The target is a type I restriction and modification enzyme subunit R-like protein from Schleiferia thermophila, possibly a single domain of it: MAFFVQDGLSLFDFSFSLLLHSFTFTLMKPDLTKFPVLNFYPLPESAVLTKNGANYIYDIIRKKWLPLTPEEWVRQHLIFELLQKGYPPQTISVEKSFKVYNTEKRFDAAVFGRNGILILFECKKAGDVISDRVLQQAIRYNLALRSSYIGLTNGFDHYIYRCNQQQYTLESCQIPDFVTLNQTR

The starting design is a 91-residue minibinder: NMEDLIQKMKDAFDEFGKNTKEFIKAQKKLYKELAEASGSKDRAEIKKEIRAEQVKFAKQVEKFILDVNKLIFMMIVEAPAEARRGRRRGQ

The two are predicted to dock like this:
Amino acid sequence: MAFFVQDGLSLFDFSFSLLLHSFTFTLMKPDLTKFPVLNFYPLPESAVLTKNGANYIYDIIRKKWLPLTPEEWVRQHLIFELLQKGYPPQTISVEKSFKVYNTEKRFDAAVFGRNGILILFECKKAGDVISDRVLQQAIRYNLALRSSYIGLTNGFDHYIYRCNQQQYTLESCQIPDFVTLNQTR
Amino acid sequence: NMEDLIQKMKDAFDEFGKNTKEFIKAQKKLYKELAEASGSKDRAEIKKEIRAEQVKFAKQVEKFILDVNKLIFMMIVEAPAEARRGRRRGQ
Repeated sequence: MAFFVQDGLSLFDFSFSLLLHSFTFTLMKPDLTKFPVLNFYPLPESAVLTKNGANYIYDIIRKKWLPLTPEEWVRQHLIFELLQKGYPPQTISVEKSFKVYNTEKRFDAAVFGRNGILILFECKKAGDVISDRVLQQAIRYNLALRSSYIGLTNGFDHYIYRCNQQQYTLESCQIPDFVTLNQTR
Repeated sequence: NMEDLIQKMKDAFDEFGKNTKEFIKAQKKLYKELAEASGSKDRAEIKKEIRAEQVKFAKQVEKFILDVNKLIFMMIVEAPAEARRGRRRGQ
């Protein structure tokens, strides 16, 4: 397919080679040295590419290529981790907004079940500290939204809590497998 | 499902194959016209069309690479449960 230049038209052959070289230069393998290895299952190489010197990452939930940023690096790894734990894509919403305490709050990811919100996630870029204030605010939102779990991550540290809405208590845990959630509901 | 993703991959390759054939055909025609043209204004217009076809094809190549990469990612996500269990053995 790529080798159709065979008819002896040397100007065409030269122009086609220049086009291919120019395009190869445009869509190079990404330089990810500025993006740390996270405490998540690694993304496939096909999830990231370079176009015109800028890196892009694929959002499989929103079905689009996004500019790669430090926060998007963490968010997409979280989404892939959920997929690897058996969460169906249709249960996951990305950058979902909710009305809470007379304002709108956008979460980096949300997982939905039959009876409402199962998990709410906040992502920070790698290197950001997840402060006590950020944790307390996420807990406060969960009291209003009544999700079964709340999670915060900066890609290295993961703060996941199972929420007892009747006793107003939190239990530190890990991200559950989807099968576990489906069975304990 | 995986069967749909395999079909979409075949469709992406077929589309690109068609686009490549059309590009080669258009380039051959335009370079032949350029070689036969005698006026400087006619030659400039033909060169403009050659560049336009090259830009069009470059965008088609870009689309193909983007499509293939996202389909590979989708296939990895859709891999059979046994493949996923194999990677998660020991949990």

The binder's second helix lies along a largely hydrophobic surface that includes target L49, Y58 and W65 on strands, P44 and I60 in loops, and S46, A47, F80 and L83 in helices. Its first helix meets the target around F12, S15 and F16. Every structure and outcome here is a computational prediction, not a measurement. Each variant is made from, and compared with, the best design so far, called the template.

The first variant combines Y31I and F73Y. Binder Y31 hydrogen-bonds to target S15, while F73 sits against target P44, A47, Y58, I60 and F80, with a backbone hydrogen bond to S46. The pair is predicted to help binding and becomes the template. I31 only grazes target L11, and Y73 keeps the phenylalanine's contacts. Binder V61 now reaches target T24, and N69 gains a backbone hydrogen bond to target S46. The helix may seat better, though neither substitution can be credited alone.

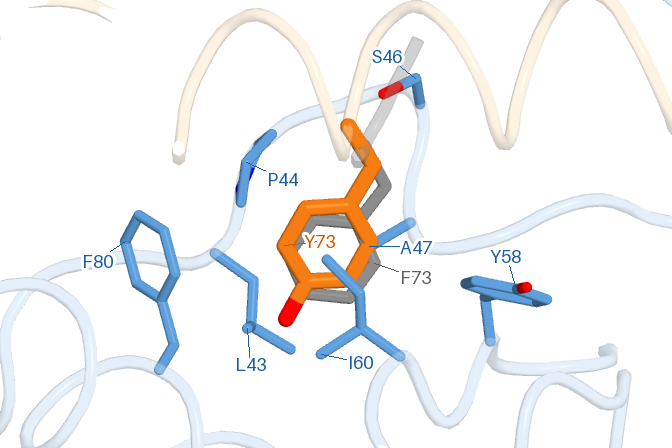
F73Y among target P44, S46, A47, Y58, I60 and F80, with the old side chain gray, the new one orange and target residues blue. Each close-up shows one of several predicted models, with close polar atoms joined by dashes; the text counts only contacts that most of the models share.

Next come V77Y and A81E. Binder V77 nestles against target I60, F80 and L83; A81 has no lasting contact. In the prediction, this variant performs far worse than the template. Y77 reaches target P89 but loses F80, and E81 finds no partner. Binder M74 and I76 also let go of target Y58 and F80, respectively. The ring is probably too bulky for the valine's place.

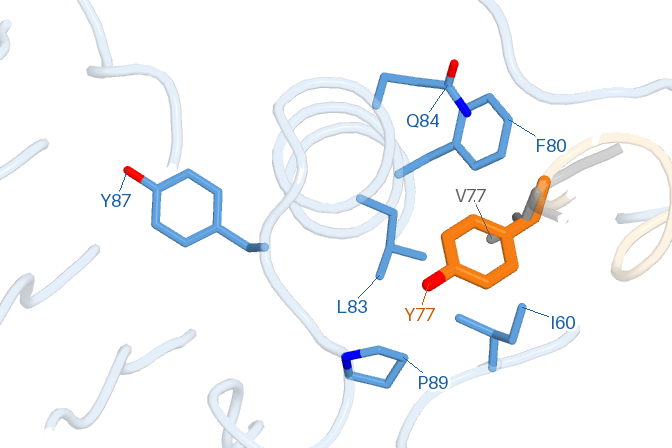
V77Y with target I60, F80, L83 and P89.

E62W and M74Q replace a glutamate that touches target F25 and forms a salt bridge with K51, and a methionine lying on target Y58 and I60. The computed result is a probable wash, so the template stays. W62 lies against target T26, L49 and K51, while Q74 keeps only I60. The binder shifts, gaining contact at target L49 and W65 but losing some at F16 and F23. New packing may offset the lost salt bridge.

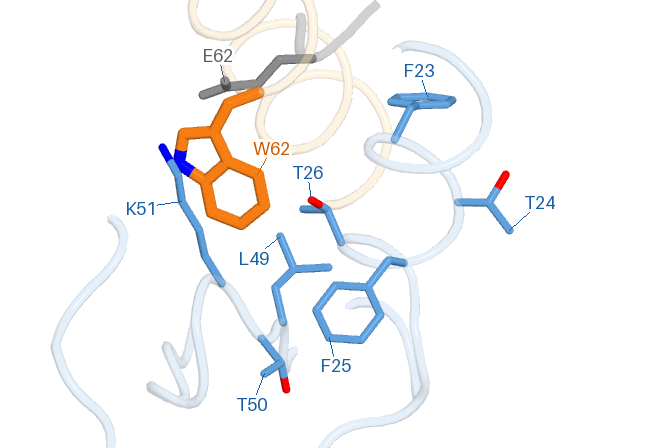
E62W with target F25, T26, L49 and K51.

Q54L and R84Q alter binder Q54, which rests on target F16, and R84, which brushes target Q84. The pair looks binding-neutral in the model and is not kept. The binder moves, L54 has no stable partner, and the new glutamine settles against target Q84. Gains at target M28 and L49 may balance losses at F16, F23 and F25.

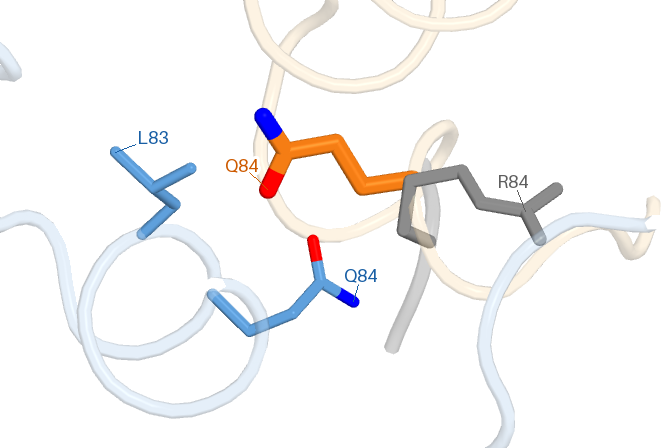
R84Q near target L83 and Q84, with the old binder overlaid on the new pose.

Q54E and K70L change the same glutamine on target F16, along with a lysine lying against target Y58. This variant is predicted to perform far worse than the template and is dropped. No reliable binding mode emerges, so there are no new contacts to read. An acid near target D13 could be unfavorable, or a branched leucine could crowd Y58.

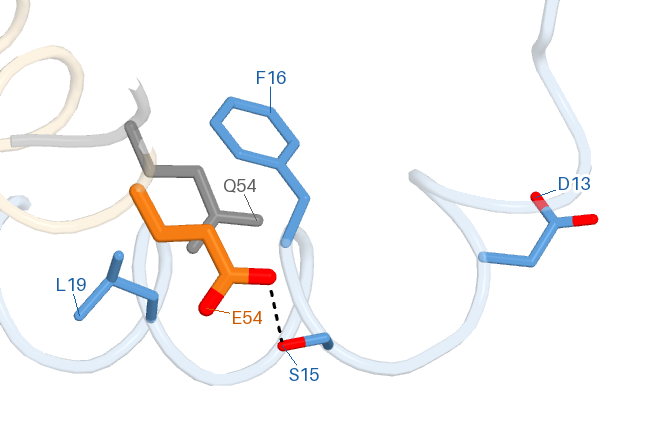
Q54E with target D13, S15, F16 and L19.

A35E and N69A pair a position lacking regular target contact with an asparagine that touches target S46, L49 and W65. The prediction is a probable impairment, and the template stands. E35 remains unengaged. A69 keeps the backbone hydrogen bond to target S46 and still touches L49 and W65, but no longer packs against S46; binder F57 also leaves target F16. Alanine may underfill this spot, although the added charge at 35 could contribute.

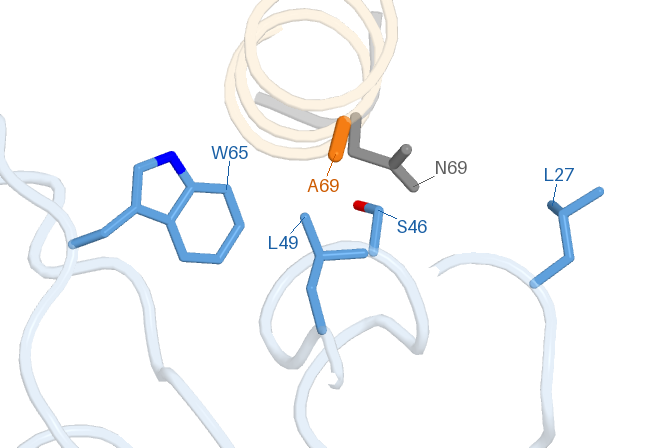
N69A with target S46, L49 and W65.

I31L and V55I are conservative changes to residues that only skim target L11 and L19, respectively. They appear neutral for predicted binding and are not carried forward. L31 has no persistent contact, and I55 still just reaches target L19. Both positions seem too peripheral for small changes in shape to matter.

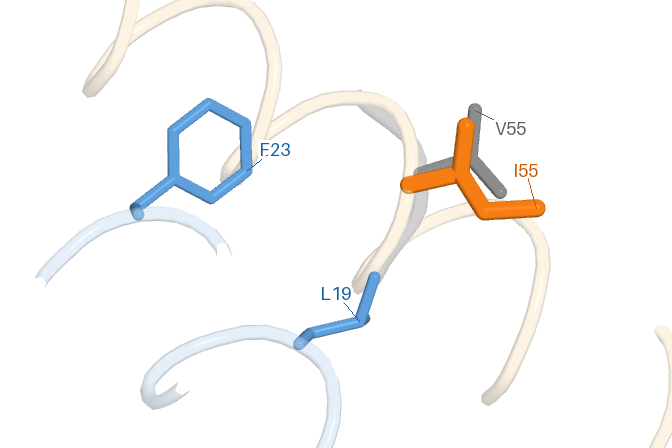
V55I with target L19 and F23.

Y73L and V77I alter neighbors on one helix face. Both old residues touch target I60 and F80, with Y73 also covering P44, A47 and Y58, and V77 reaching L83. As modelled, the variant performs far worse than the template and is set aside. The new residues keep the same partners, but binder N69 loses its hydrogen bond to target S46, M74 leaves target Y58, and F57 leaves target F16. The contacts do not fully explain so large a drop. Leucine may fit less closely than a flat ring, or isoleucine's extra carbon may lift the helix.

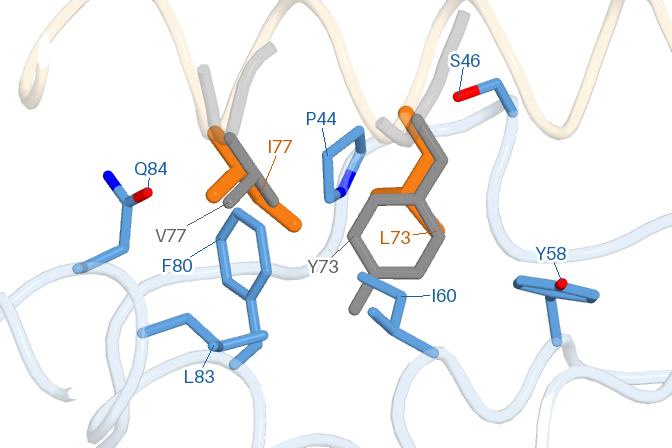
Y73L and V77I with target P44, Y58, I60, F80 and L83.

E62L and G86K replace the glutamate that meets target F25 and K51, and a binder glycine with no settled contact. The computed outcome is a probable severe impairment, leaving the template unchanged. The model cannot place this binder with confidence. Losing the salt bridge may contribute, but the E62W variant tolerates that loss. Leucine may lack tryptophan's compensating surface, or the new lysine may be responsible.

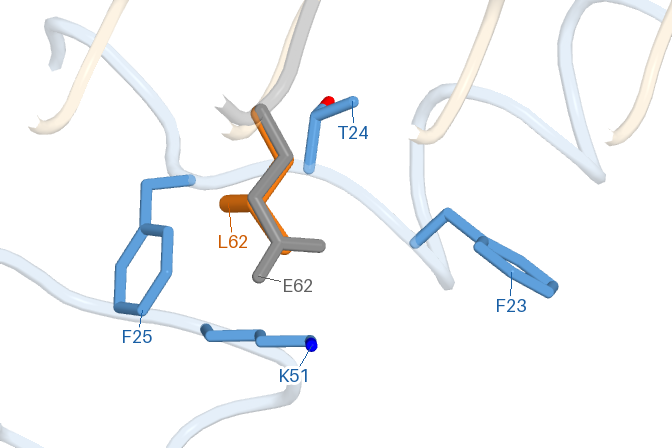
E62L with target F23, F25 and K51, the variant overlaid on the template's pose.

R51K and R88H change binder R51, which leans on target L19, and R88, which has no consistent partner in the template. The pair seems binding-neutral in the prediction and is not adopted. Neither new residue holds a contact. The binder shifts, adding packing at target L49 and giving up some at F16 and T24. Neither arginine appears essential.

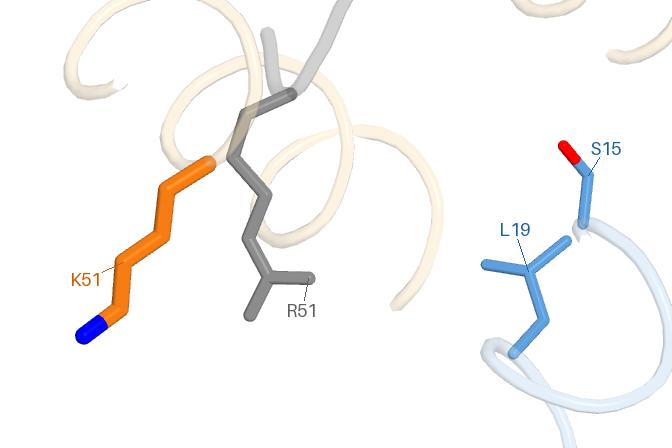
R51K with target S15 and L19.

K70A and P80M replace the lysine on target Y58 and a proline that does not regularly touch the target. This variant is predicted to perform better than the template and takes its place. A70 still touches target Y58, while M80 adds packing against target F80 and Q84. Binder I65 reaches target T24, L66 gains a backbone hydrogen bond to target W65, and R84 meets target G86, though some contact with target F16 and F25 is lost. Methionine plausibly extends the hydrophobic face, and removing proline may steady the helix. Alanine also favors helices, and the two effects cannot be separated.

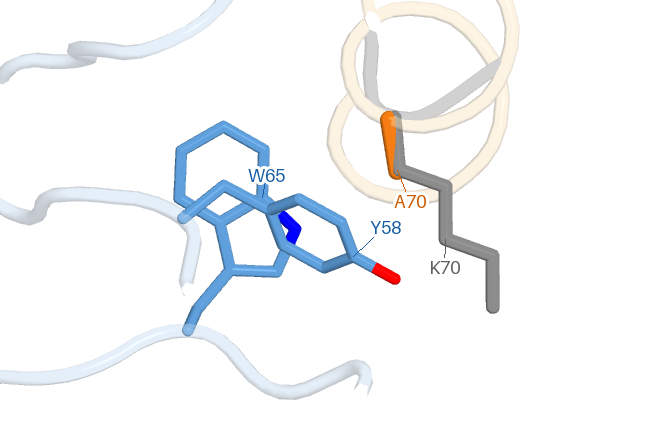
K70A with target Y58 and W65.

V55E and Y73M change the valine at the edge of target L19 and the tyrosine amid target P44, A47, Y58, I60 and F80. The model indicates a probable wash, so the template is retained. E55 makes no lasting contact. In a shifted pose, M73 packs against target P44, S46, A47, Y58 and F80 but loses I60, and the backbone hydrogen bonds to S46 disappear. Binder V77 leaves target F80 as I76 picks it up, and M80 reaches target L83. A long, flexible hydrophobe can apparently stand in for the ring.

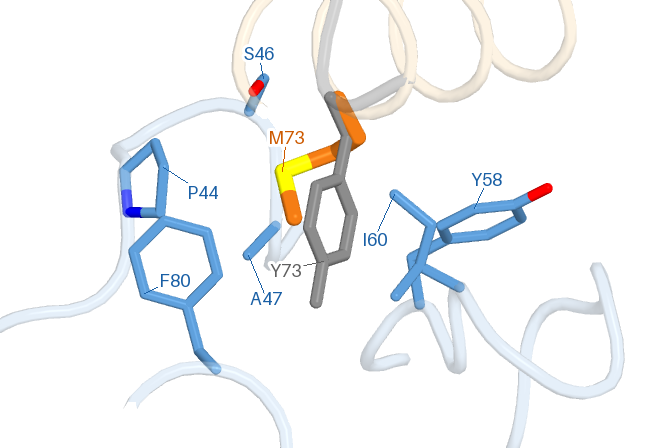
Y73M with target P44, S46, A47, Y58 and F80, the old binder overlaid on the new pose.

Q54F and L66I replace the glutamine on target F16 and a leucine that touches target L49 and W65, with a backbone hydrogen bond to the latter. Predicted binding is about unchanged, and neither is kept. The binder repositions, leaving F54 without a steady partner. I66 retains target L49 and W65 and adds M28, but loses the hydrogen bond. This patch seems to accept either aliphatic shape.

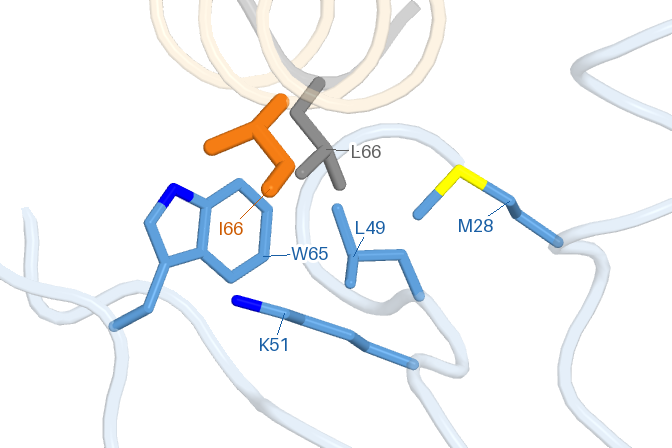
L66I with target M28, L49 and W65, the old binder overlaid on the new pose.

F23I and R84Y alter binder F23, which lies on target F16, and R84, which touches target G86. The variant is computed to perform on par with the template, which stays. The pose changes and I23 disengages. Y84 packs against target K85, G86 and V179, and hydrogen-bonds to D177 and the V179 backbone. These gains may be cancelled by the lost F16 contact and the loss of binder N69's hydrogen bond to target S46.

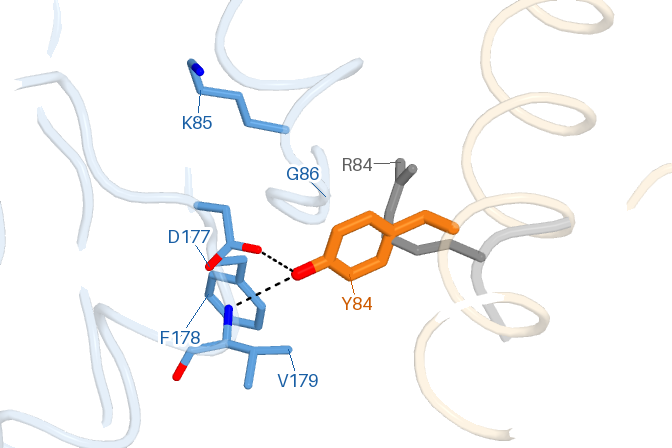
R84Y with target K85, G86, D177 and V179, the old binder overlaid on the new pose.

E62A and Y73S shorten the glutamate paired with target K51 and the tyrosine covering target P44, A47, Y58, I60 and F80. The prediction is a probable major impairment, and the variant is discarded. No dependable pose is found. Serine likely leaves the hydrophobic pocket unfilled, while alanine offers little in place of the salt bridge.

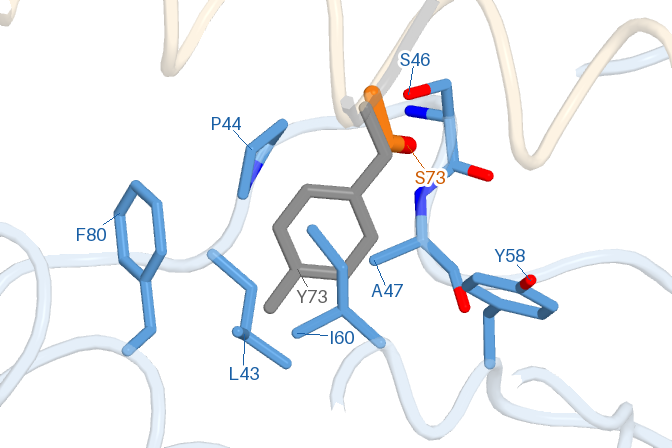
Y73S with target P44, A47, Y58, I60 and F80, the variant overlaid on the template's pose.

M74A and V77G trim residues that share target I60, with M74 also touching Y58 and V77 touching F80 and L83. The pair is predicted to hurt binding badly and is not kept. Its placement on the target is uncertain. The substitutions probably strip away needed nonpolar surface, and glycine may also loosen the helix.

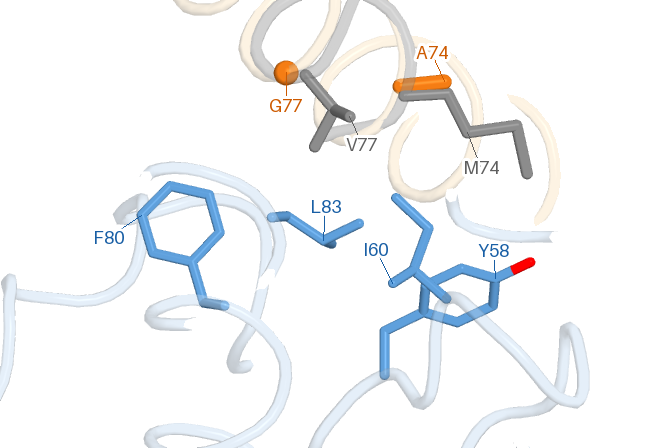
V77G and M74A with target Y58, I60, F80 and L83, the variant overlaid on the template's pose.

The best design overall carries Y31I, K70A, F73Y and P80M. It has a confidently modelled interface and is predicted to bind far better than the start: NMEDLIQKMKDAFDEFGKNTKEFIKAQKKLIKELAEASGSKDRAEIKKEIRAEQVKFAKQVEKFILDVNALIYMMIVEAMAEARRGRRRGQ

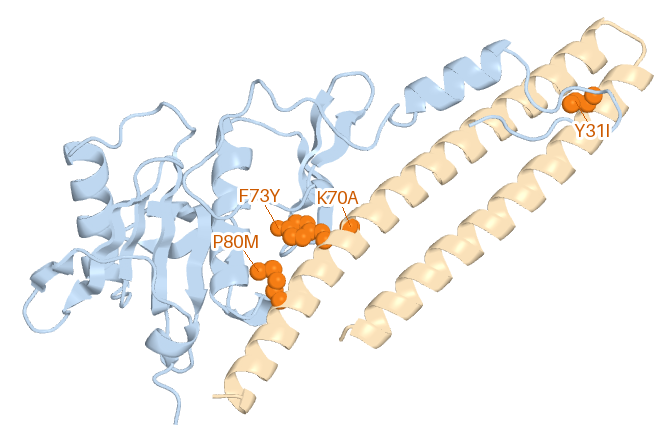
The final complex, with the target pale blue, the binder pale orange and side chains that differ from the start as orange spheres.

The predictions favor a helix with a continuous, closely fitted hydrophobic face, though every variant changes two residues, so single-position preferences remain inferences. Binder position 73 suits an aromatic ring against target P44, A47, Y58, I60 and F80, with methionine tolerated. Position 77 suits valine against target I60, F80 and L83. Variants with leucine or serine at 73, or tyrosine, isoleucine or glycine at 77, all fare much worse in the models.

Around this core, the predictions favor methionine at 74 on target Y58 and I60, alanine at 70 together with methionine at 80, asparagine at 69 beside target S46, and leucine or isoleucine at 66 on target L49 and W65. Glutamate at 62 pairs with target K51; tryptophan is tolerated there, while leucine and alanine appear only in variants with no reliable pose. The combination of Q54E and K70L is also best avoided. Binder positions 23, 31, 51, 55, 84 and 88 look more forgiving, and extra contacts at the edge bring no predicted gain when others are lost in exchange.